Mutating a nanobody against an archaeal DUF91 domain-containing protein

A lone methionine sits on a strand of the target, an archaeal DUF91 domain-containing protein, in a site that mixes hydrophobic side chains with lysines and an arginine. The binder is a nanobody, numbered sequentially along its chain rather than by an antibody scheme. All structures and binding outcomes here come from computation, not measurement.

Target sequence: MNREKELLYRFIATKRIRGKWMREVPINRLNGKDPWENCLGFRIDAVCIALDGTLWLIEVKRELTRELLGQILTDSYLVHSKHRKAVIVDEVDQQMEEIFRHFDIEVFEV

Starting nanobody: EVQLVESGGGVVQPGGSLRLSCVASRITITNSPMAWYRQTPGNQRDWLATIFGRTFTVYADSVKGRFTVSRDNAKNTVYLQMNSLRPEDTALYYCRDATNEYWGQGTLVTVSS

The two are predicted to dock like this:
Amino acid sequence: MNREKELLYRFIATKRIRGKWMREVPINRLNGKDPWENCLGFRIDAVCIALDGTLWLIEVKRELTRELLGQILTDSYLVHSKHRKAVIVDEVDQQMEEIFRHFDIEVFEV
Amino acid sequence: EVQLVESGGGVVQPGGSLRLSCVASRITITNSPMAWYRQTPGNQRDWLATIFGRTFTVYADSVKGRFTVSRDNAKNTVYLQMNSLRPEDTALYYCRDATNEYWGQGTLVTVSS
């Protein structure tokens, strides 16, 4: 089993965000377009529509990295709907967590 | 000014069906993410369903299998088909433009014997 997939399902099981979960979601699909309509073709690791209708954009990694920050900020920039951002990680570095939270990204350690 | 106008609410018996409409004016909602919500007195609005584009739909568990979202882009309209209605479906129903955060005024559905 992919480690990132395992982390995602562990987080879902915590019920900290309850709603309808989807994996590997093309960004264009969230914008009402075909997945290939722009040349970037990016997919988000996970998306959840919470019970209150909040759209969550979620990237999953073992740890907080500059690459992960770039991924979630890029996703967020490209999605037209109002949404919240989160990352699910195995390990948390305090300085990196402060950086992610500065950009209004929720950090969930599982 | 941008408006979303819901219609089609009314009184039905348990097990009945209704179709709600949401018509947009002064904004084009063609393939835009659109959502349906409902609210009972004293409670927060509950999300029911979202449609992305033409056919990508996501439903809350409480209505999956009973409610269907569809759209008619030529009429700038989104629909909510409600089947097998129950008394607990009694609520004020709203549509929402998820991109621009516009809300309609709501249409009342009452399910009672």

In the starting model, the binder's CDR2 lays F52 against target L30 and I49, F56 against target M22 and R29, and V58 against target K20, M22 and I49. Framework W47 and D61 also meet target K20, while CDR3 reaches target H80 and K82. Each round tests one mutation against the baseline, the best design so far.

Round 1 tries F56V in CDR2, and predicted affinity decreases sharply. The phenylalanine rests on target M22 and R29, whereas the valine variant cannot be placed reliably on the target. A short side chain branched at its beta carbon may be a poor substitute for the ring.

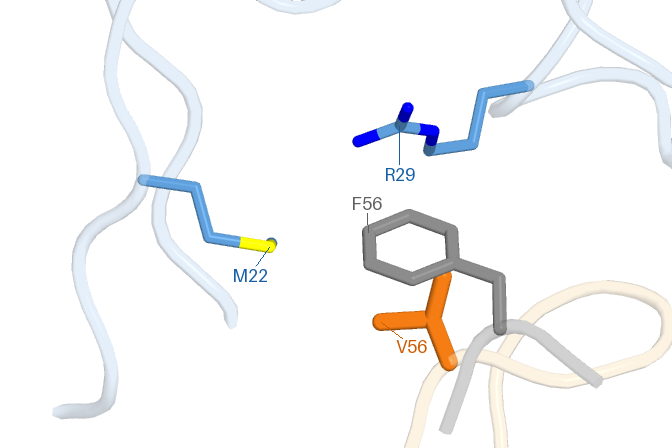
F56V is shown with the old side chain in gray, the new one in orange, and target M22 and R29 in blue. Here and below, any dashes link polar atoms that lie close in one sampled model; some don't hold up in repeat predictions, and the text doesn't count them.

Round 2 makes A98M in CDR3, and predicted binding is improved. Both residues hydrogen bond to target K82 backbone to backbone, so the new side chain has no obvious direct role. Elsewhere, binder Y37 gains a hydrogen bond to the backbone of target D52, binder W47 meets that same aspartate, and binder F52 reaches target L55. The interface may settle more snugly as a whole. A98M joins the baseline.

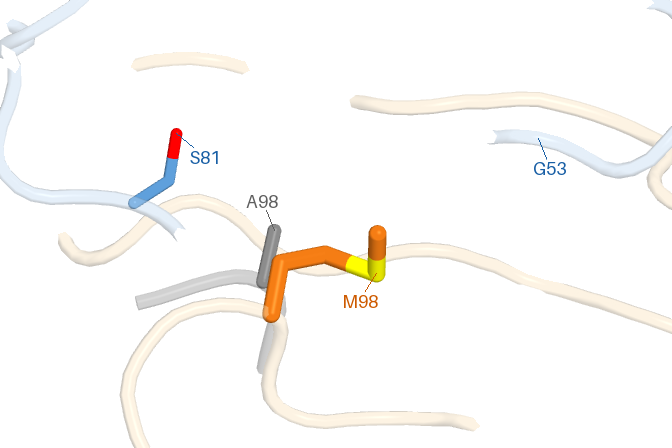
A98M is shown with target G53 and S81.

In round 3, Y59E in CDR2 is predicted to be deleterious. Tyrosine and glutamate alike only graze target K20, and the new acid forms no salt bridge with it. The contacts do not explain the loss, and the tyrosine stays.

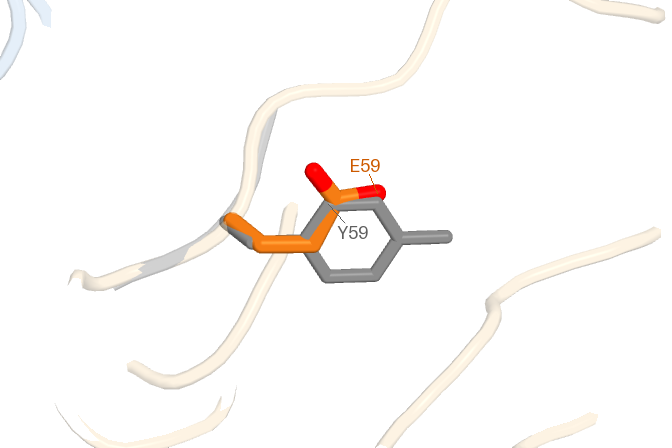
Y59E is shown with no target residue near enough to draw.

Round 4 introduces F52K in CDR2, and the variant is predicted to bind far worse. The phenylalanine lies against target L30, I49 and L55; with lysine, no dependable binding arrangement emerges. Placing a charge among these hydrophobic side chains is probably costly, and the mutation is dropped.

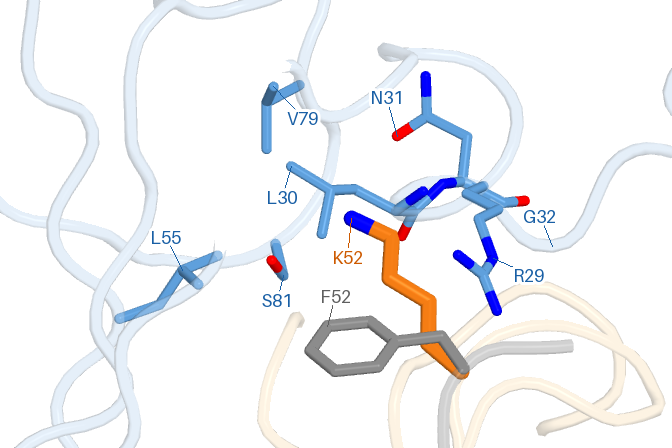
F52K is laid onto the earlier design's pose, with target residues including L30, L55 and V79.

Round 5 tests N31S in CDR1, which is predicted to be neutral. The binder's asparagine brushes target N31 and G32, and serine brushes only the former. Exchanging small polar residues at the rim seems to matter little, so the baseline stands.

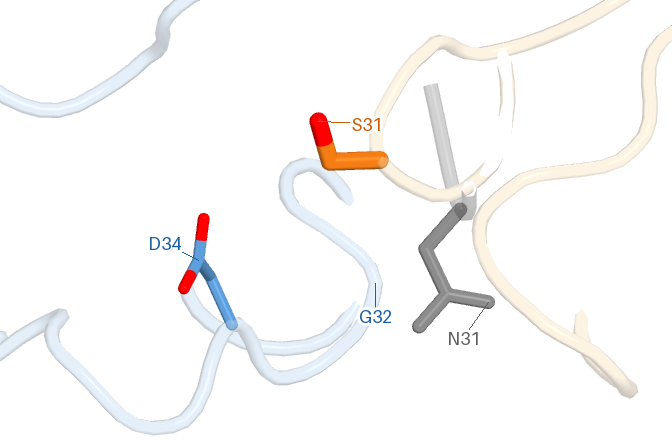
Binder N31S is shown with target G32 and D34.

With F56Y in round 6, predicted binding is reduced. Tyrosine still leans on target M22 and R29, so no lost contact accounts for the result. Its hydroxyl may be poorly accommodated here, and phenylalanine is retained.

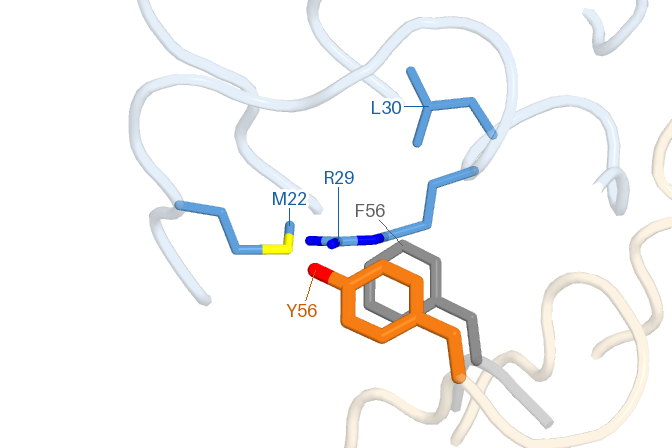
F56Y is shown with target M22, R29 and L30.

Round 7 brings G53N in CDR2 and leaves predicted binding essentially unchanged. The binder's glycine hardly reaches target G32, while asparagine sits against it and hydrogen bonds to the backbone of target R29 and N31. New hydrogen bonds need not bring a net gain, since polar groups give up water to make them, and that may be the case here. The mutation is not kept.

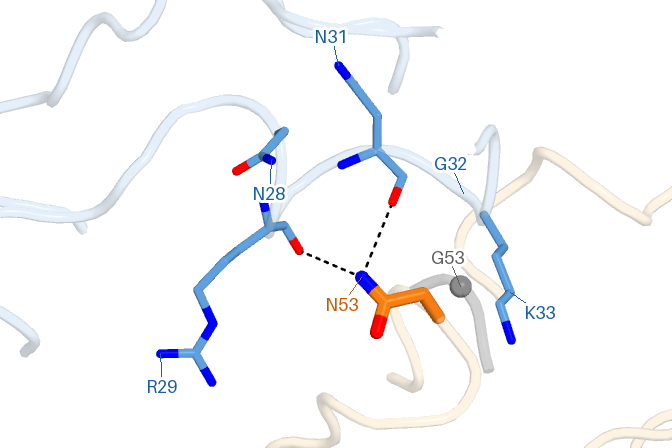
Binder G53N is shown with target residues including R29, N31 and G32.

In round 8, F56I underperforms in silico by a wide margin. Isoleucine holds on to target R29 but loses target M22. Binder P33 also leaves target S81, while binder N31 settles against target G32. Like valine, isoleucine is beta-branched, and bulk so near the backbone may shift the fit. The baseline holds.

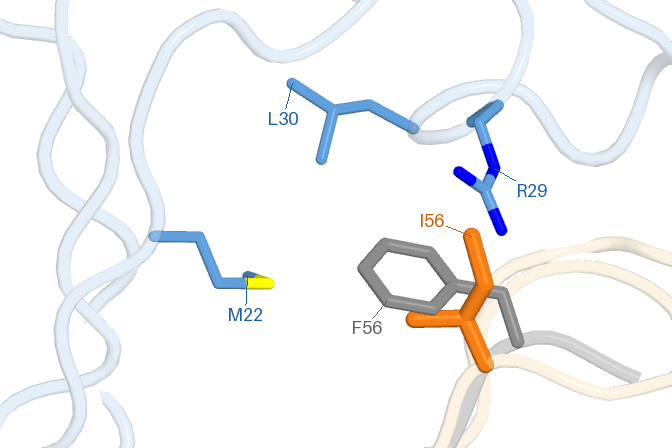
F56I is shown with target M22, R29 and L30.

Round 9 puts G53K into the binder, and predicted affinity decreases. Where glycine skims target G32, lysine skims target N28, R29, N31 and D34, without a salt bridge to the aspartate. A long, charged chain with no firm partner may cost more than it returns, and glycine remains.

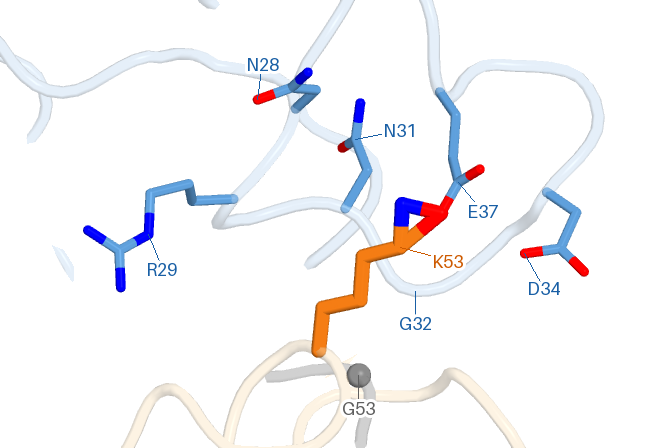
Binder G53K is shown with target residues including N28, R29, N31 and D34.

Round 10 tries F56L, and predicted affinity stays about level. Leucine keeps the contacts with both target M22 and R29. This suggests that an aromatic ring is dispensable if a nonpolar side chain of suitable shape spans the pair; leucine branches one carbon farther out than isoleucine. The baseline keeps phenylalanine.

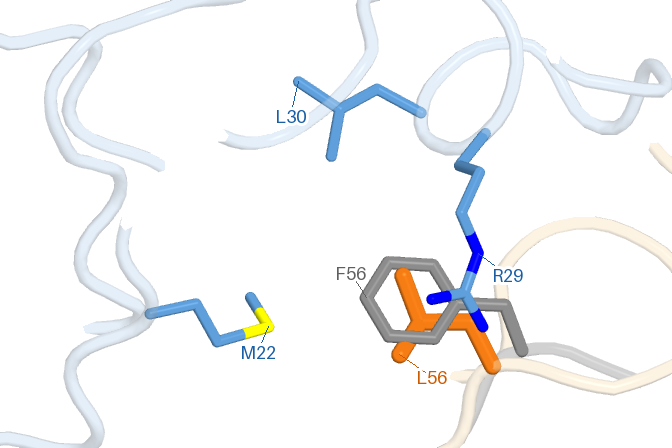
F56L is shown with target M22, R29 and L30.

For F52M in round 11, predicted binding is greatly reduced. Of target L30, I49 and L55, methionine retains only L30, although binder N31 gains contact with target G32. Hydrophobicity alone appears insufficient, perhaps because a flexible chain cannot cover the patch as a broad ring does. The mutation is set aside.

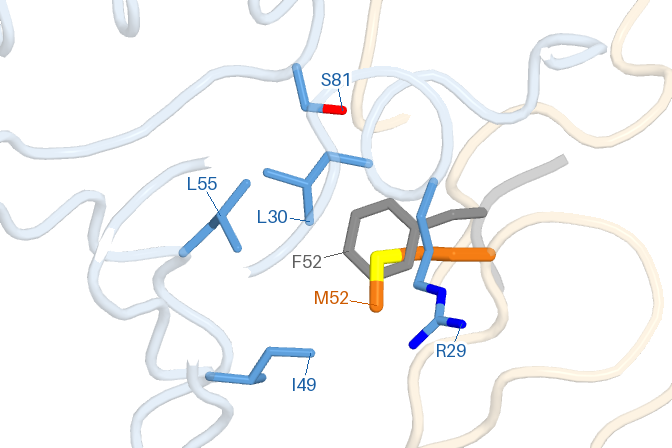
F52M is shown with target residues including L30, I49 and L55.

Round 12 repeats F56V, now alongside A98M, and it is again predicted to be strongly deleterious. Valine contacts target R29 but not M22. Binder P33 loses target S81 and binder F52 loses target L55, and new contacts from binder N31 to target G32 and binder T99 to target H80 evidently do not compensate. The resemblance to isoleucine supports a penalty for beta-branching, and the baseline is unaltered.

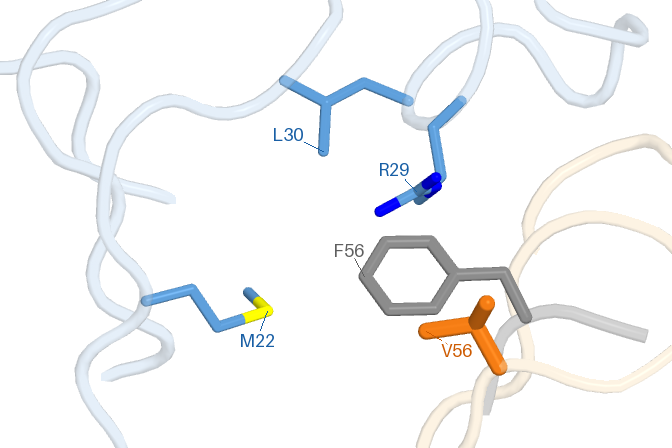
F56V is shown with target M22, R29 and L30.

In round 13, the F52Y variant is predicted to bind worse. Tyrosine preserves contact with target L30 and I49 but not L55, and binder M98 loses its backbone hydrogen bond to target K82. Keeping the ring may explain why the penalty is smaller than for lysine or methionine, while the hydroxyl may disturb the seating. Phenylalanine stays.

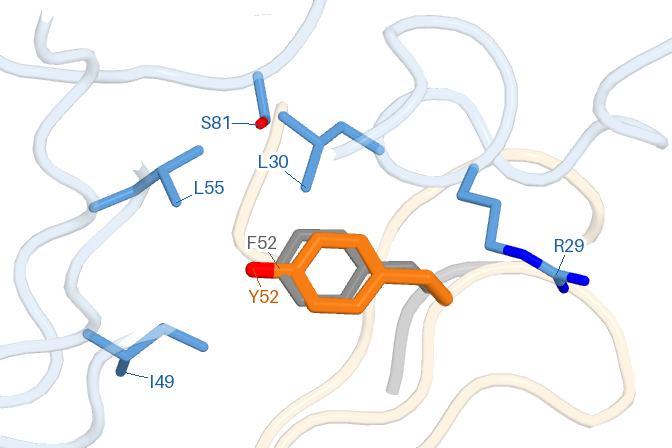
F52Y is shown with target residues including L30, I49 and L55.

Round 14 makes E101Y in CDR3, and predicted affinity increases. Glutamate both lies against target K82 and forms a salt bridge with it; tyrosine keeps only the packing. Exposed salt bridges often contribute little, and a ring along the lysine's hydrocarbon stem may be worth more. E101Y is carried forward with A98M.

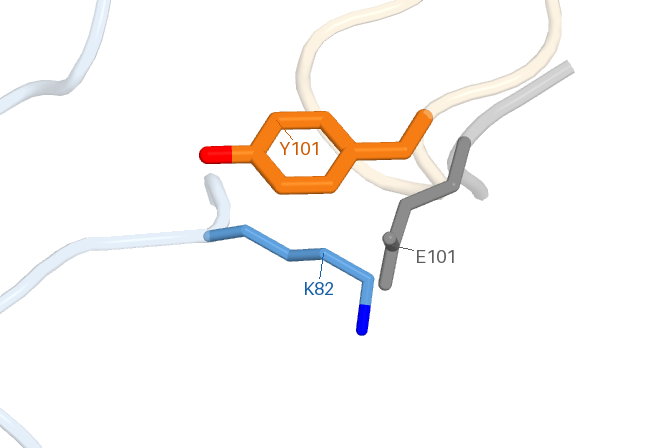
E101Y is shown with target K82.

Round 15 tests T50K in CDR2, and predicted affinity decreases steeply. Threonine makes only glancing contact with target I49, yet the lysine variant yields no trustworthy model of the complex. There is probably little room for a long, charged side chain beside this hydrophobic patch, and threonine is kept.

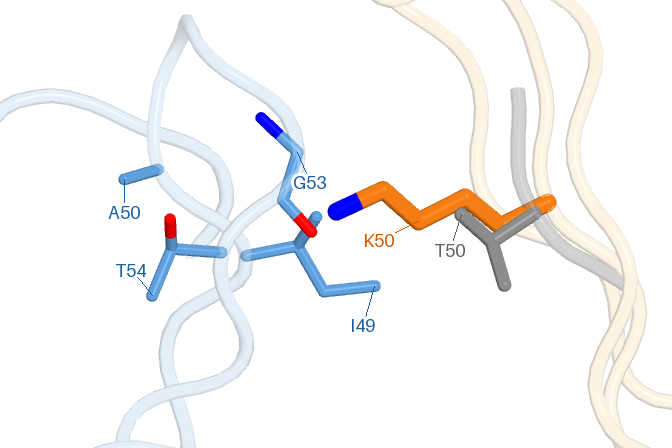
T50K is laid onto the earlier design's pose, with target I49, A50, G53 and T54.

In round 16, F56G underperforms in silico. Glycine gives up target M22 and R29 and makes no lasting contact, although binder M98 gains a backbone hydrogen bond to target S81. The loss is milder than with valine or isoleucine, suggesting that an ill-shaped side chain costs more here than an absent one. The mutation is not adopted.

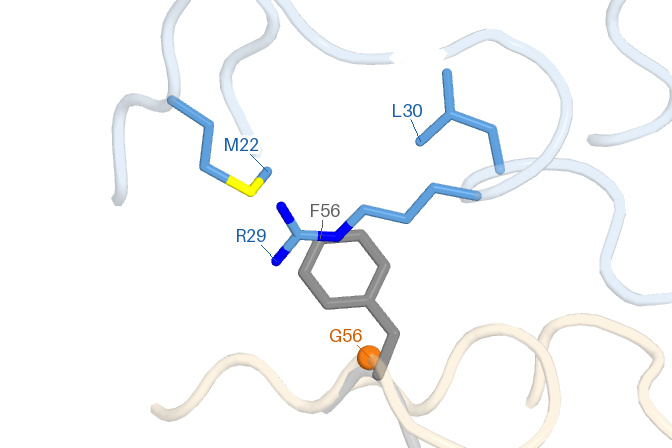
F56G is shown with target M22, R29 and L30.

The best design overall carries A98M and E101Y. It is predicted to bind far better than the starting nanobody, and its interface is modelled with confidence.

Final nanobody: EVQLVESGGGVVQPGGSLRLSCVASRITITNSPMAWYRQTPGNQRDWLATIFGRTFTVYADSVKGRFTVSRDNAKNTVYLQMNSLRPEDTALYYCRDMTNYYWGQGTLVTVSS

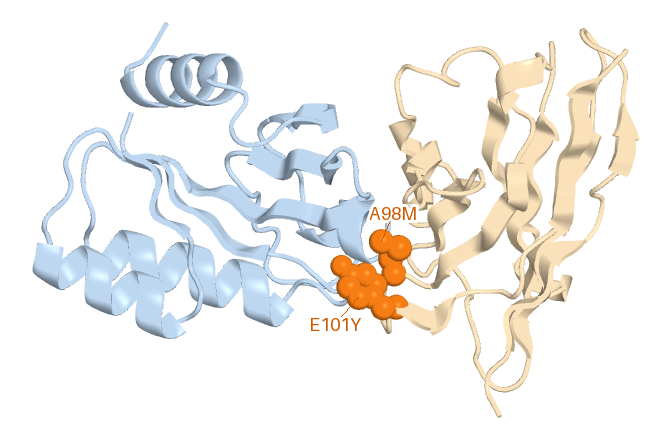
The final complex is shown with the target in pale blue, the binder in pale orange, and the side chains changed by A98M and E101Y as orange spheres.

The predictions favor a binder that covers the target's hydrophobic patch with well-fitted nonpolar side chains. At binder position 52, over target L30 and I49, phenylalanine beats every replacement tried. At position 56, phenylalanine or leucine spans target M22 and R29. Binder W47 and V58 extend this surface, with P33 on target S81, Y37 bonded to the backbone of target D52 and D61 paired with target K20, though none of these is tested by mutation. Near target K82, the predictions favor methionine at binder position 98 and tyrosine at 101.

They disfavor lysine at binder positions 50, 52 and 53, glutamate at 59, methionine or tyrosine at 52, and tyrosine, glycine or especially a beta-branched residue at 56. Extra hydrogen bonds from binder position 53 bring no predicted gain, so on this surface the models appear to reward a close nonpolar fit more than added polar contacts.